Client: The target is a molybdate ABC transporter substrate-binding protein from Gammaproteobacteria: MPSPARLLYSLCLAMLCIAQTAMGHAQSATIAAASDLQFALEAVREQYRLDTGHSVQAIYGSSGNFYRQIREGAPFQMFMSADESYVRQLDEAGLTEDGGVLYAQGRIVLIAPHDSLLQPDENLQSLREALDSNLIQRFAIANPEHAPYGRRAEEALRHAGLWEALQEHLVLGENVSQAAQFATSGSTQGGIIAYSLALAPNVSRLGRYALIPQDWHEPLRQRMVLLKTASPALHEFYAYLQGTQAREIMRQFGFDLPQTP
The starting minibinder is: QSNLEKILEWNARQFQKKYPELKSYEDFEKFYNDPESRKKFYKFILENLGIILNEDNDELGRELIEYFYEEFPKLQ

Modelled complex:
């Protein structure tokens, strides 16, 4: 007779098959990390391993989804949010060790595949012209309902007066890494994604991009915090992220860095 | 049990709450074999687990990669 325990086991195996291949045999600590960090934080984690012999695990996704999961009891030990307001709300709910620290300020870019008629520019003029000419069929952003980079994309598009016209053409990624995959896939004419993702070789070779002016949207003030369940291993990594070497890696991925805490 | 395993188990419990008709492995197999329901499972995975897509995964991983690149944009 099938049982609920067998279903749960089967679902865990299925999810394990699609989760990261590296299981933490000696490490039990997992970070909920904003997906714009996909390449930058992996680089920091590798350098951390080289410097200390230790490793931590990260799952990448939208900060709004992680906020909701943590509020609902998901057993993450550290949260690296792309929007500081989620950290503040978790702190007000009593789920964090403290208010955390700003670790970065992010930026957004217009990106388009090399074969797209869309030619990225800073003021979104090429996007306006392409929309006016009915050349945009699909345009990718992260879902603004819960992804901070999606909300900043919406704000920039509203600033340019393009939001309403673009609505029927949007392809929404559940996080900004998915939006980057859609925007460079050849199935869209382009999208708005994180600058940190556009700088990574796997993305930059697929298309051209232009920075969107910072004053067209609210700032991407990115904050990290240890959750009350955090282990000593995550305390060590949290301190490492504030050090000179980790900060240099983050800068190389296009983040503006706060003054040394 | 590692923290990653606890997170996967927590997500599996959330999936069961979202689809309470899934009471056995046989129920999940029927759910997964239906193309529309399979899209719901993949959407849940993409929303909650920040997928690492690579072809070194087993048959499920290859199907998810195909779904992500070929079909998911069409569902938006």
């Amino acid at each position: 007779m099938p049982s609920p325990a067998r279903l749960l086991y089967s679902l865990c195996l299925a999810m394990l098959c699609i989760a990261q291949t590296a299981m933490g045999h000696a490490q039990s600590a997992t970070i909920a990390a904003a997906s714009d960090l996909q390449f930058a934080l992996e680089a920091v984690r590798e350098q951390y391993r080289l410097d200390t012999g230790h490793s931590v695990q990260a799952i990448y996704g939208s900060s709004g989804n992680f906020y909701r999961q943590i509020r609902e009891g998901a057993p993450f030990q550290m949260f690296m949010s792309a929007d500081e307001s989620y950290v503040r709300q978790l702190d007000e709910a009593g789920l964090t060790e403290d208010g955390g620290v700003l670790y970065a300020q992010g930026r957004i870019v217009l990106i388009a595949p090399h074969d797209s008629l869309l030619q990225p520019d800073e003021n979104l003029q090429s996007l306006r012209e392409a929309l006016d000419s009915n050349l945009i069929q699909r345009f990718a952003i992260a879902n603004p309902e819960h992804a901070p980079y999606g909300r900043r994309a919406e704000e920039a598009l509203r600033h340019a007066g393009l939001w309403e016209a673009l609505q029927e053409h949007l392809v929404l990624g559940e996080n900004v890494s998915q939006a980057a995959q859609f925007a460079t896939s050849g199935s869209t004419q382009g999208g708005i994604i994180a600058y940190s993702l556009a700088l990574a070789p796997n993305v930059s070779r697929l298309g051209r991009y232009a920075l969107i002016p910072q004053d067209w949207h609210e700032p991407l003030r990115q904050r990290m915090v240890l959750l009350k369940t955090a282990s000593p291993a995550l305390h060590e990594f949290y301190a490492y992220l504030q050090g000179t070497q980790a900060r240099e890696i983050m800068r190389q991925f296009g983040f503006d860095l706060p003054q040394t805490p | 049990q590692s923290n990653l395993e606890k997170i996967l188990e927590w997500n599996a419990r959330q999936f069961q709450k979202k689809y309470p008709e899934l009471k056995s492995y046989e129920d999940f197999e029927k759910f997964y074999n239906d193309p529309e329901s399979r899209k719901k499972f993949y959407k849940f995975i993409l929303e909650n687990l920040g997928i690492i897509l690579n072809e070194d995964n087993d048959e499920l991983g290859r199907e998810l990669i195909e779904y992500f690149y070929e079909e998911f944009p069409k569902l938006q």

Consultant: All structures and outcomes here are model predictions, untested by experiment.

Client: Does Glu47→Lys, in the binder's helix 3, improve recognition of the target?

Consultant: Yes, predicted recognition improves. Glu47 sits near target Glu174, a like charge. In a shifted pose, lysine packs against target Glu174 and Asn65, and its backbone hydrogen-bonds to the latter. Relieving the repulsion probably helps. This becomes the working design.

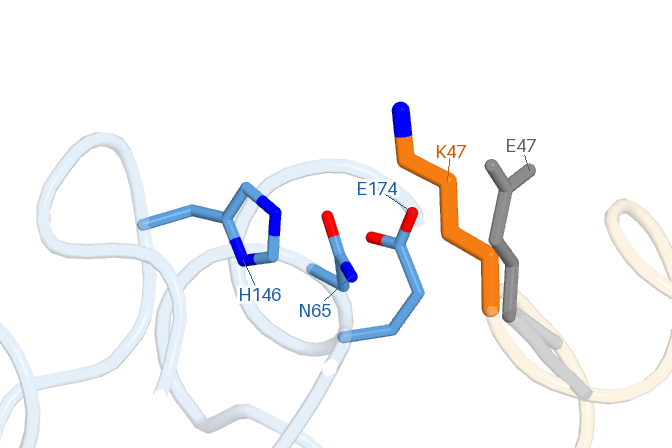
Glu47→Lys near target Asn65, His146 and Glu174, with the old side chain gray, the new one orange and the target blue. The close-ups each come from a single predicted structure, whose polar contacts are dashed; the description keeps to bonds found in a majority of the models.

Client: Following Asn3→Leu/Lys6→Arg/Lys47→Thr/Leu49→Lys, across helices 1 and 3, how does the binder compare?

Consultant: It is predicted to bind far worse, with no reliable pose. Leucine cannot make Asn3's side-chain hydrogen bonds to target Thr30 and Pro75, and threonine removes the positive charge beside target Glu174. Lys6 and Leu49 only graze the target. No single mutation can be blamed.

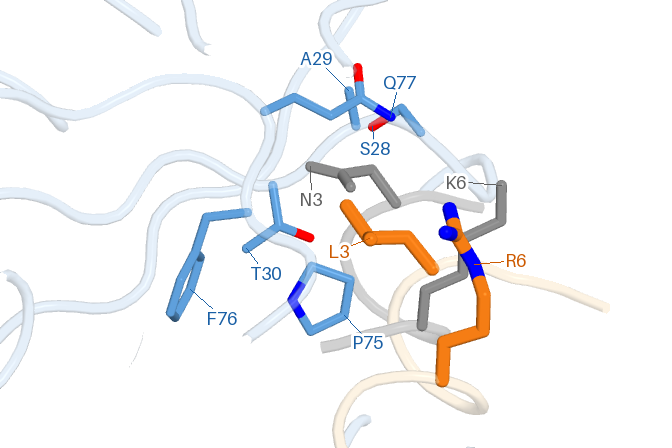
Asn3→Leu/Lys6→Arg near target Thr30, Pro75 and Gln77.

Client: What would you expect from Lys6→Glu, in helix 1?

Consultant: Roughly unchanged binding. Either residue only brushes target Pro75, so charge seems unimportant here. The working design stays.

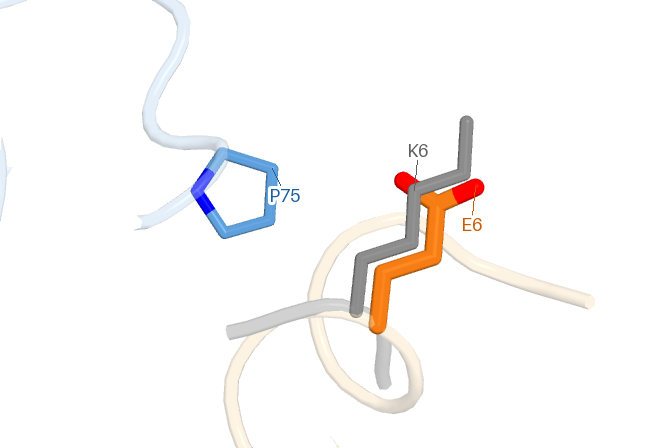
Lys6→Glu beside target Pro75.

Client: Does Lys43→Arg/Lys47→Leu/Ile52→Glu/Phe68→Arg improve recognition?

Consultant: No, predicted recognition worsens greatly, and no dependable pose emerges. In the working design, Lys43 in helix 3 forms a salt bridge with target Glu174, Lys47 lies against that same residue, and loop residue Ile52 grazes target Tyr60. Phe68, in helix 4, rests on target Gln178 and Phe182. Losing Lys47's charge or that aromatic packing could hurt, but the effects are inseparable.

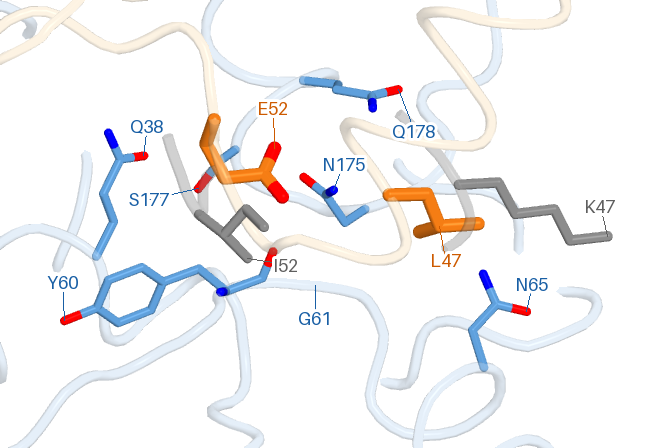
Ile52→Glu/Lys47→Leu laid onto the earlier pose, near target Tyr60, Asn65 and Gln178.

Client: How does the binder compare after Asn3→Val alone?

Consultant: Modelled binding is far worse, without a credible pose. Asn3 hydrogen-bonds to target Thr30 and to the backbone of both Thr30 and Pro75. Valine has no polar side-chain group, so it probably removes an anchor for helix 1.

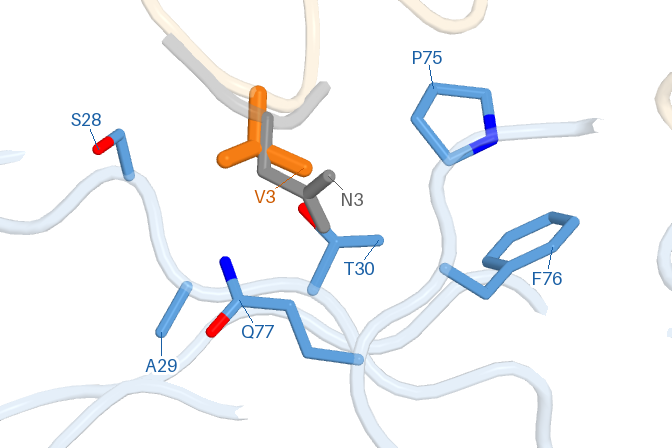
Asn3→Val near target Thr30, Pro75 and Gln77.

Client: What would you expect from Glu9→Lys, in helix 1?

Consultant: Stronger binding, probably. The pose changes, but neither residue holds a steady contact with the target, so the contacts leave the gain unexplained. Lys9 joins the working design.

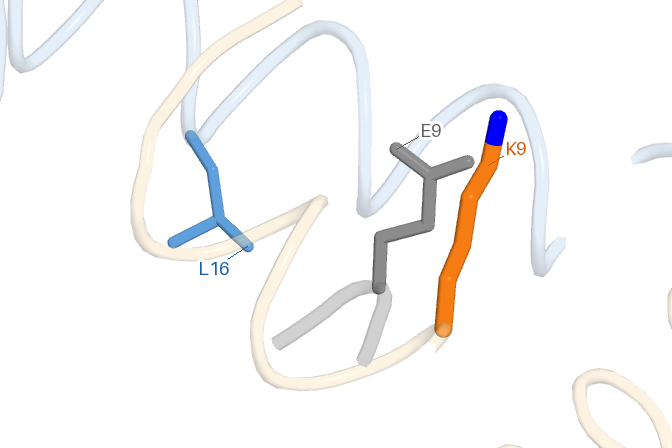
Glu9→Lys with target Leu16.

Client: Does Ile7→Gln, in the same helix, improve recognition?

Consultant: No, predicted recognition falls sharply, and the pose becomes unreliable. Ile7 nestles against target Thr30, Ile59, Pro75 and Phe76. That largely nonpolar patch probably suits a branched hydrocarbon much better than an amide, which is costly to bury without hydrogen-bond partners.

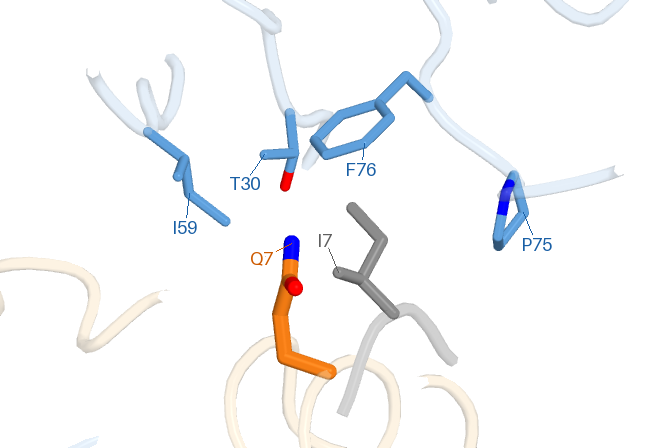
Ile7→Gln laid onto the earlier pose, with target Thr30, Ile59, Pro75 and Phe76.

Client: Following Asn3→Gln, how does the binder compare?

Consultant: It is predicted to bind worse. Glutamine keeps the hydrogen bond to target Pro75's backbone and adds one to target Gln77, but loses those to Thr30 as the pose shifts. The amide apparently fits best at asparagine's shorter reach.

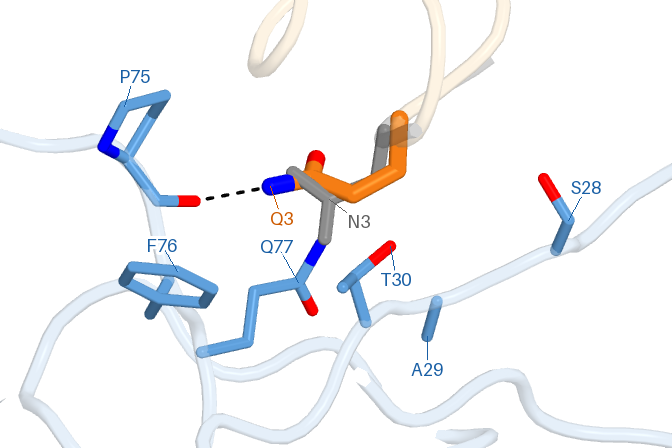
Asn3→Gln near target Thr30, Pro75 and Gln77.

Client: What would you expect from Tyr67→Glu, in helix 4?

Consultant: Weaker binding, likely. Tyr67 packs against target Tyr9, whereas glutamate finds no lasting contact and the binder sits differently. A small, charged side chain seems a poor substitute for the ring's broad surface.

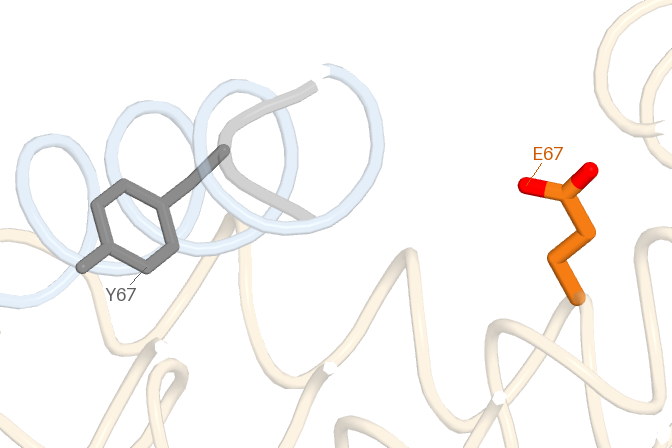
Tyr67→Glu, with the old binder laid onto the new pose and no target residue close enough to draw.

Client: Does Lys6→Glu/Ile51→Leu/Ile52→Asp/Tyr67→Phe improve recognition?

Consultant: Yes, predicted recognition improves. Phe67 keeps an aromatic ring and, in a shifted pose, packs on target Leu7 instead of Tyr9. In the loop, Asp52 grazes target Gln178 as well as the Gln181 that isoleucine brushed, while position 51 still has no steady contact. Glu6 skims target Pro75 as lysine did. Binder Asn3 loses one hydrogen bond to target Thr30, and binder Leu46 leaves target Gln178. No mutation earns individual credit, and all four enter the working design.

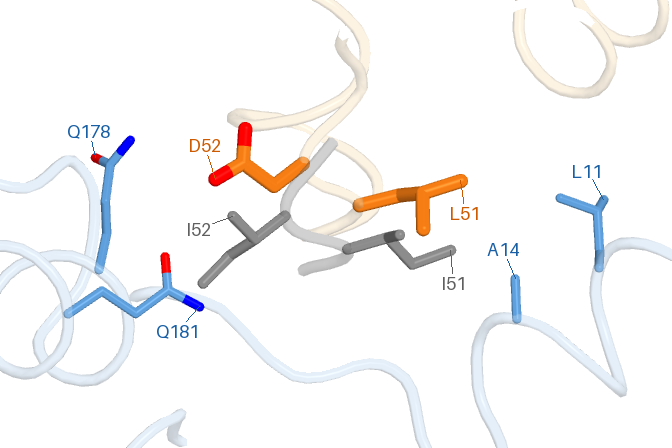
Ile52→Asp/Ile51→Leu near target Leu11, Ala14, Gln178 and Gln181.

Client: How does the binder compare after Ile45→Leu, in helix 3?

Consultant: Predicted binding is comparable. The two are similarly nonpolar, and neither steadily touches the target. Ile45 stays.

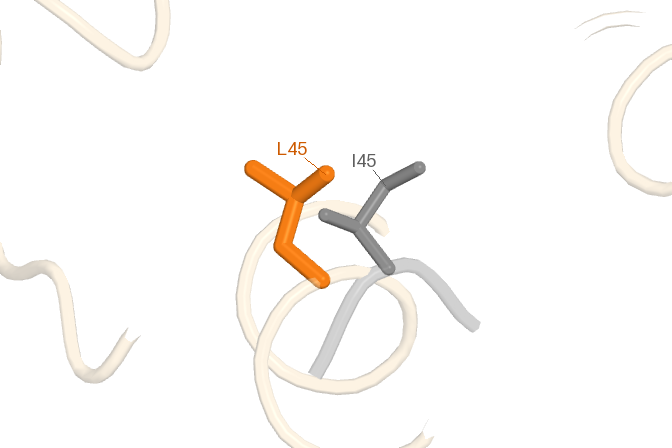
Ile45→Leu, with no target residue close enough to draw.

Client: What would you expect from Glu66→Arg, in helix 4?

Consultant: About the same binding. The charge reverses, but neither side chain has a regular partner on the target. Glu66 is retained.

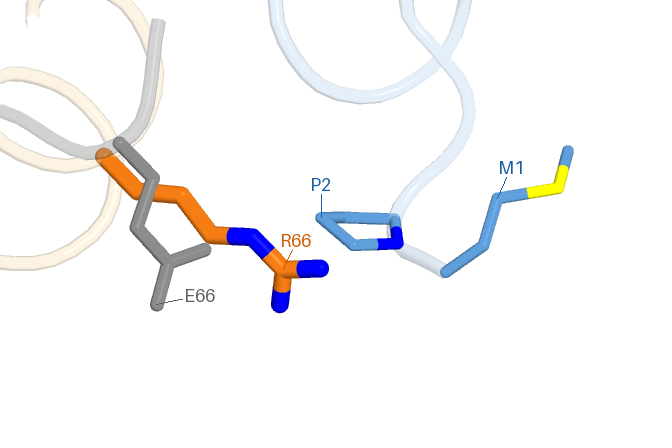
Glu66→Arg with target Met1 and Pro2.

Client: Does Gln1→Glu, at the binder's N-terminus, improve recognition?

Consultant: No, predicted recognition is essentially unaffected. This loop position makes no persistent target contact with or without the charge, and Gln1 remains.

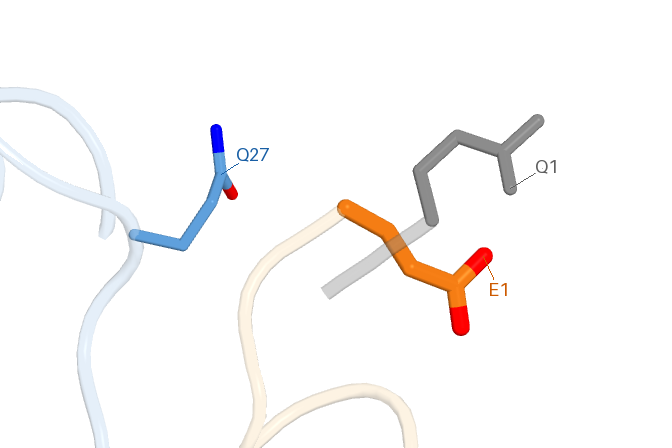
Gln1→Glu with target Gln27.

Client: Following Leu49→Trp, in helix 3, how does the binder compare?

Consultant: It is expected to bind worse. Leucine lightly touches target Ile59 and Tyr60, while tryptophan packs properly against Ile59. Binder Asn3 regains its bond to target Thr30, and a backbone hydrogen bond to target Gln69 passes from binder Asn48 to Lys47. The bulky ring may disturb how the helix sits, though the contacts do not clearly explain the loss.

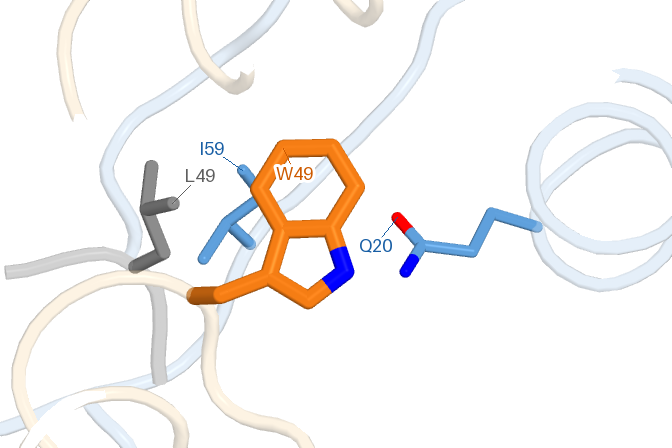
Leu49→Trp near target Gln20 and Ile59.

Client: What would you expect from Asn48→Gln/Leu64→Gln/Glu66→Pro/Glu70→Lys?

Consultant: Much weaker binding, likely. In helix 3, Gln48 preserves asparagine's packing and backbone hydrogen bond with target Gln69. In helix 4, however, position 64 loses target Leu11 and position 70 loses target Met1, and the pose shifts. Position 66 still lacks a steady contact, but proline could distort the helix. Suspicion falls on helix 4, without singling out a mutation.

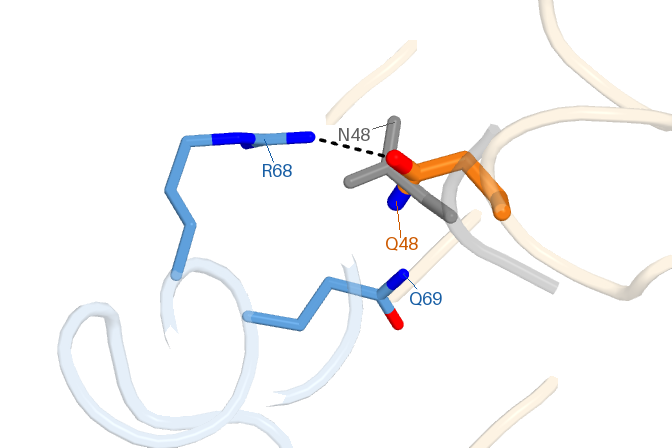
Asn48→Gln beside target Arg68 and Gln69.

Client: Does Asn48→Leu improve recognition?

Consultant: No, modelled recognition is about the same. Leucine also packs against target Gln69, and the hydrogen bond survives, presumably because it uses the binder's backbone. The working design keeps Asn48.

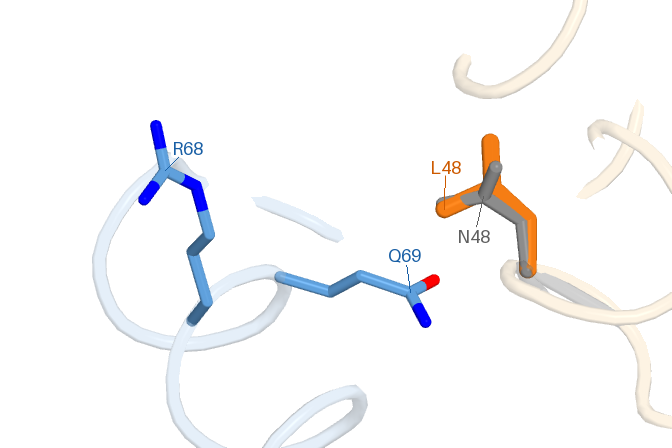
Asn48→Leu beside target Arg68 and Gln69.

Client: Which design is best overall?

Consultant: The one carrying Lys6→Glu/Glu9→Lys/Glu47→Lys/Ile51→Leu/Ile52→Asp/Tyr67→Phe. It is predicted to bind far better than the starting design, with a confidently modelled interface.

Its sequence is: QSNLEEILKWNARQFQKKYPELKSYEDFEKFYNDPESRKKFYKFILKNLGLDLNEDNDELGRELIEFFYEEFPKLQ

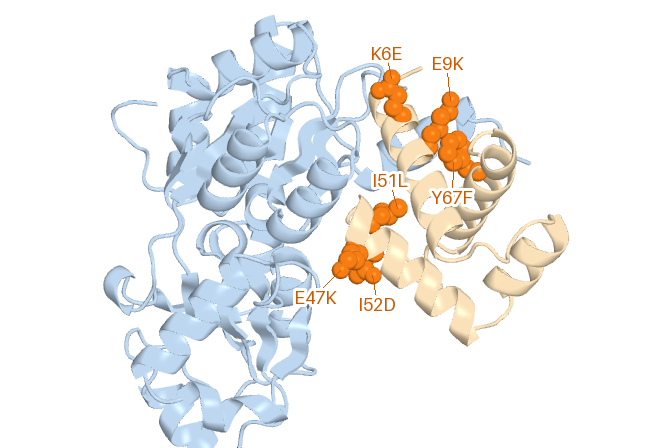
The final complex, with the target pale blue, the binder pale orange and side chains that differ from the start as orange spheres.

Client: What does this target want from a binder?

Consultant: In helix 1, the predictions favor a short amide at position 3, hydrogen-bonding to the backbone of target Thr30 and Pro75, and a nonpolar side chain at 7 against target Pro75 and Phe76. Binder Trp10 covers target Gln69 and Glu72 through Pro75, though no candidate varies it. Lysine is preferred to glutamate at 9, for unclear reasons.

In helix 3, they favor lysine at 47, which in the final model forms a salt bridge with target Glu174 despite the nearby positive charge of target Arg68. Position 48 meets target Gln69 and accepts asparagine or leucine.

In helix 4, they favor an aromatic ring at 67, finally against target Leu7. Less certainly, they support keeping Leu64 against target Leu11 and Glu70 against target Met1.

The predictions argue against valine or glutamine at 3, glutamine at 7, glutamate at 47 or 67, and tryptophan at 49, where more contact does not make a better design.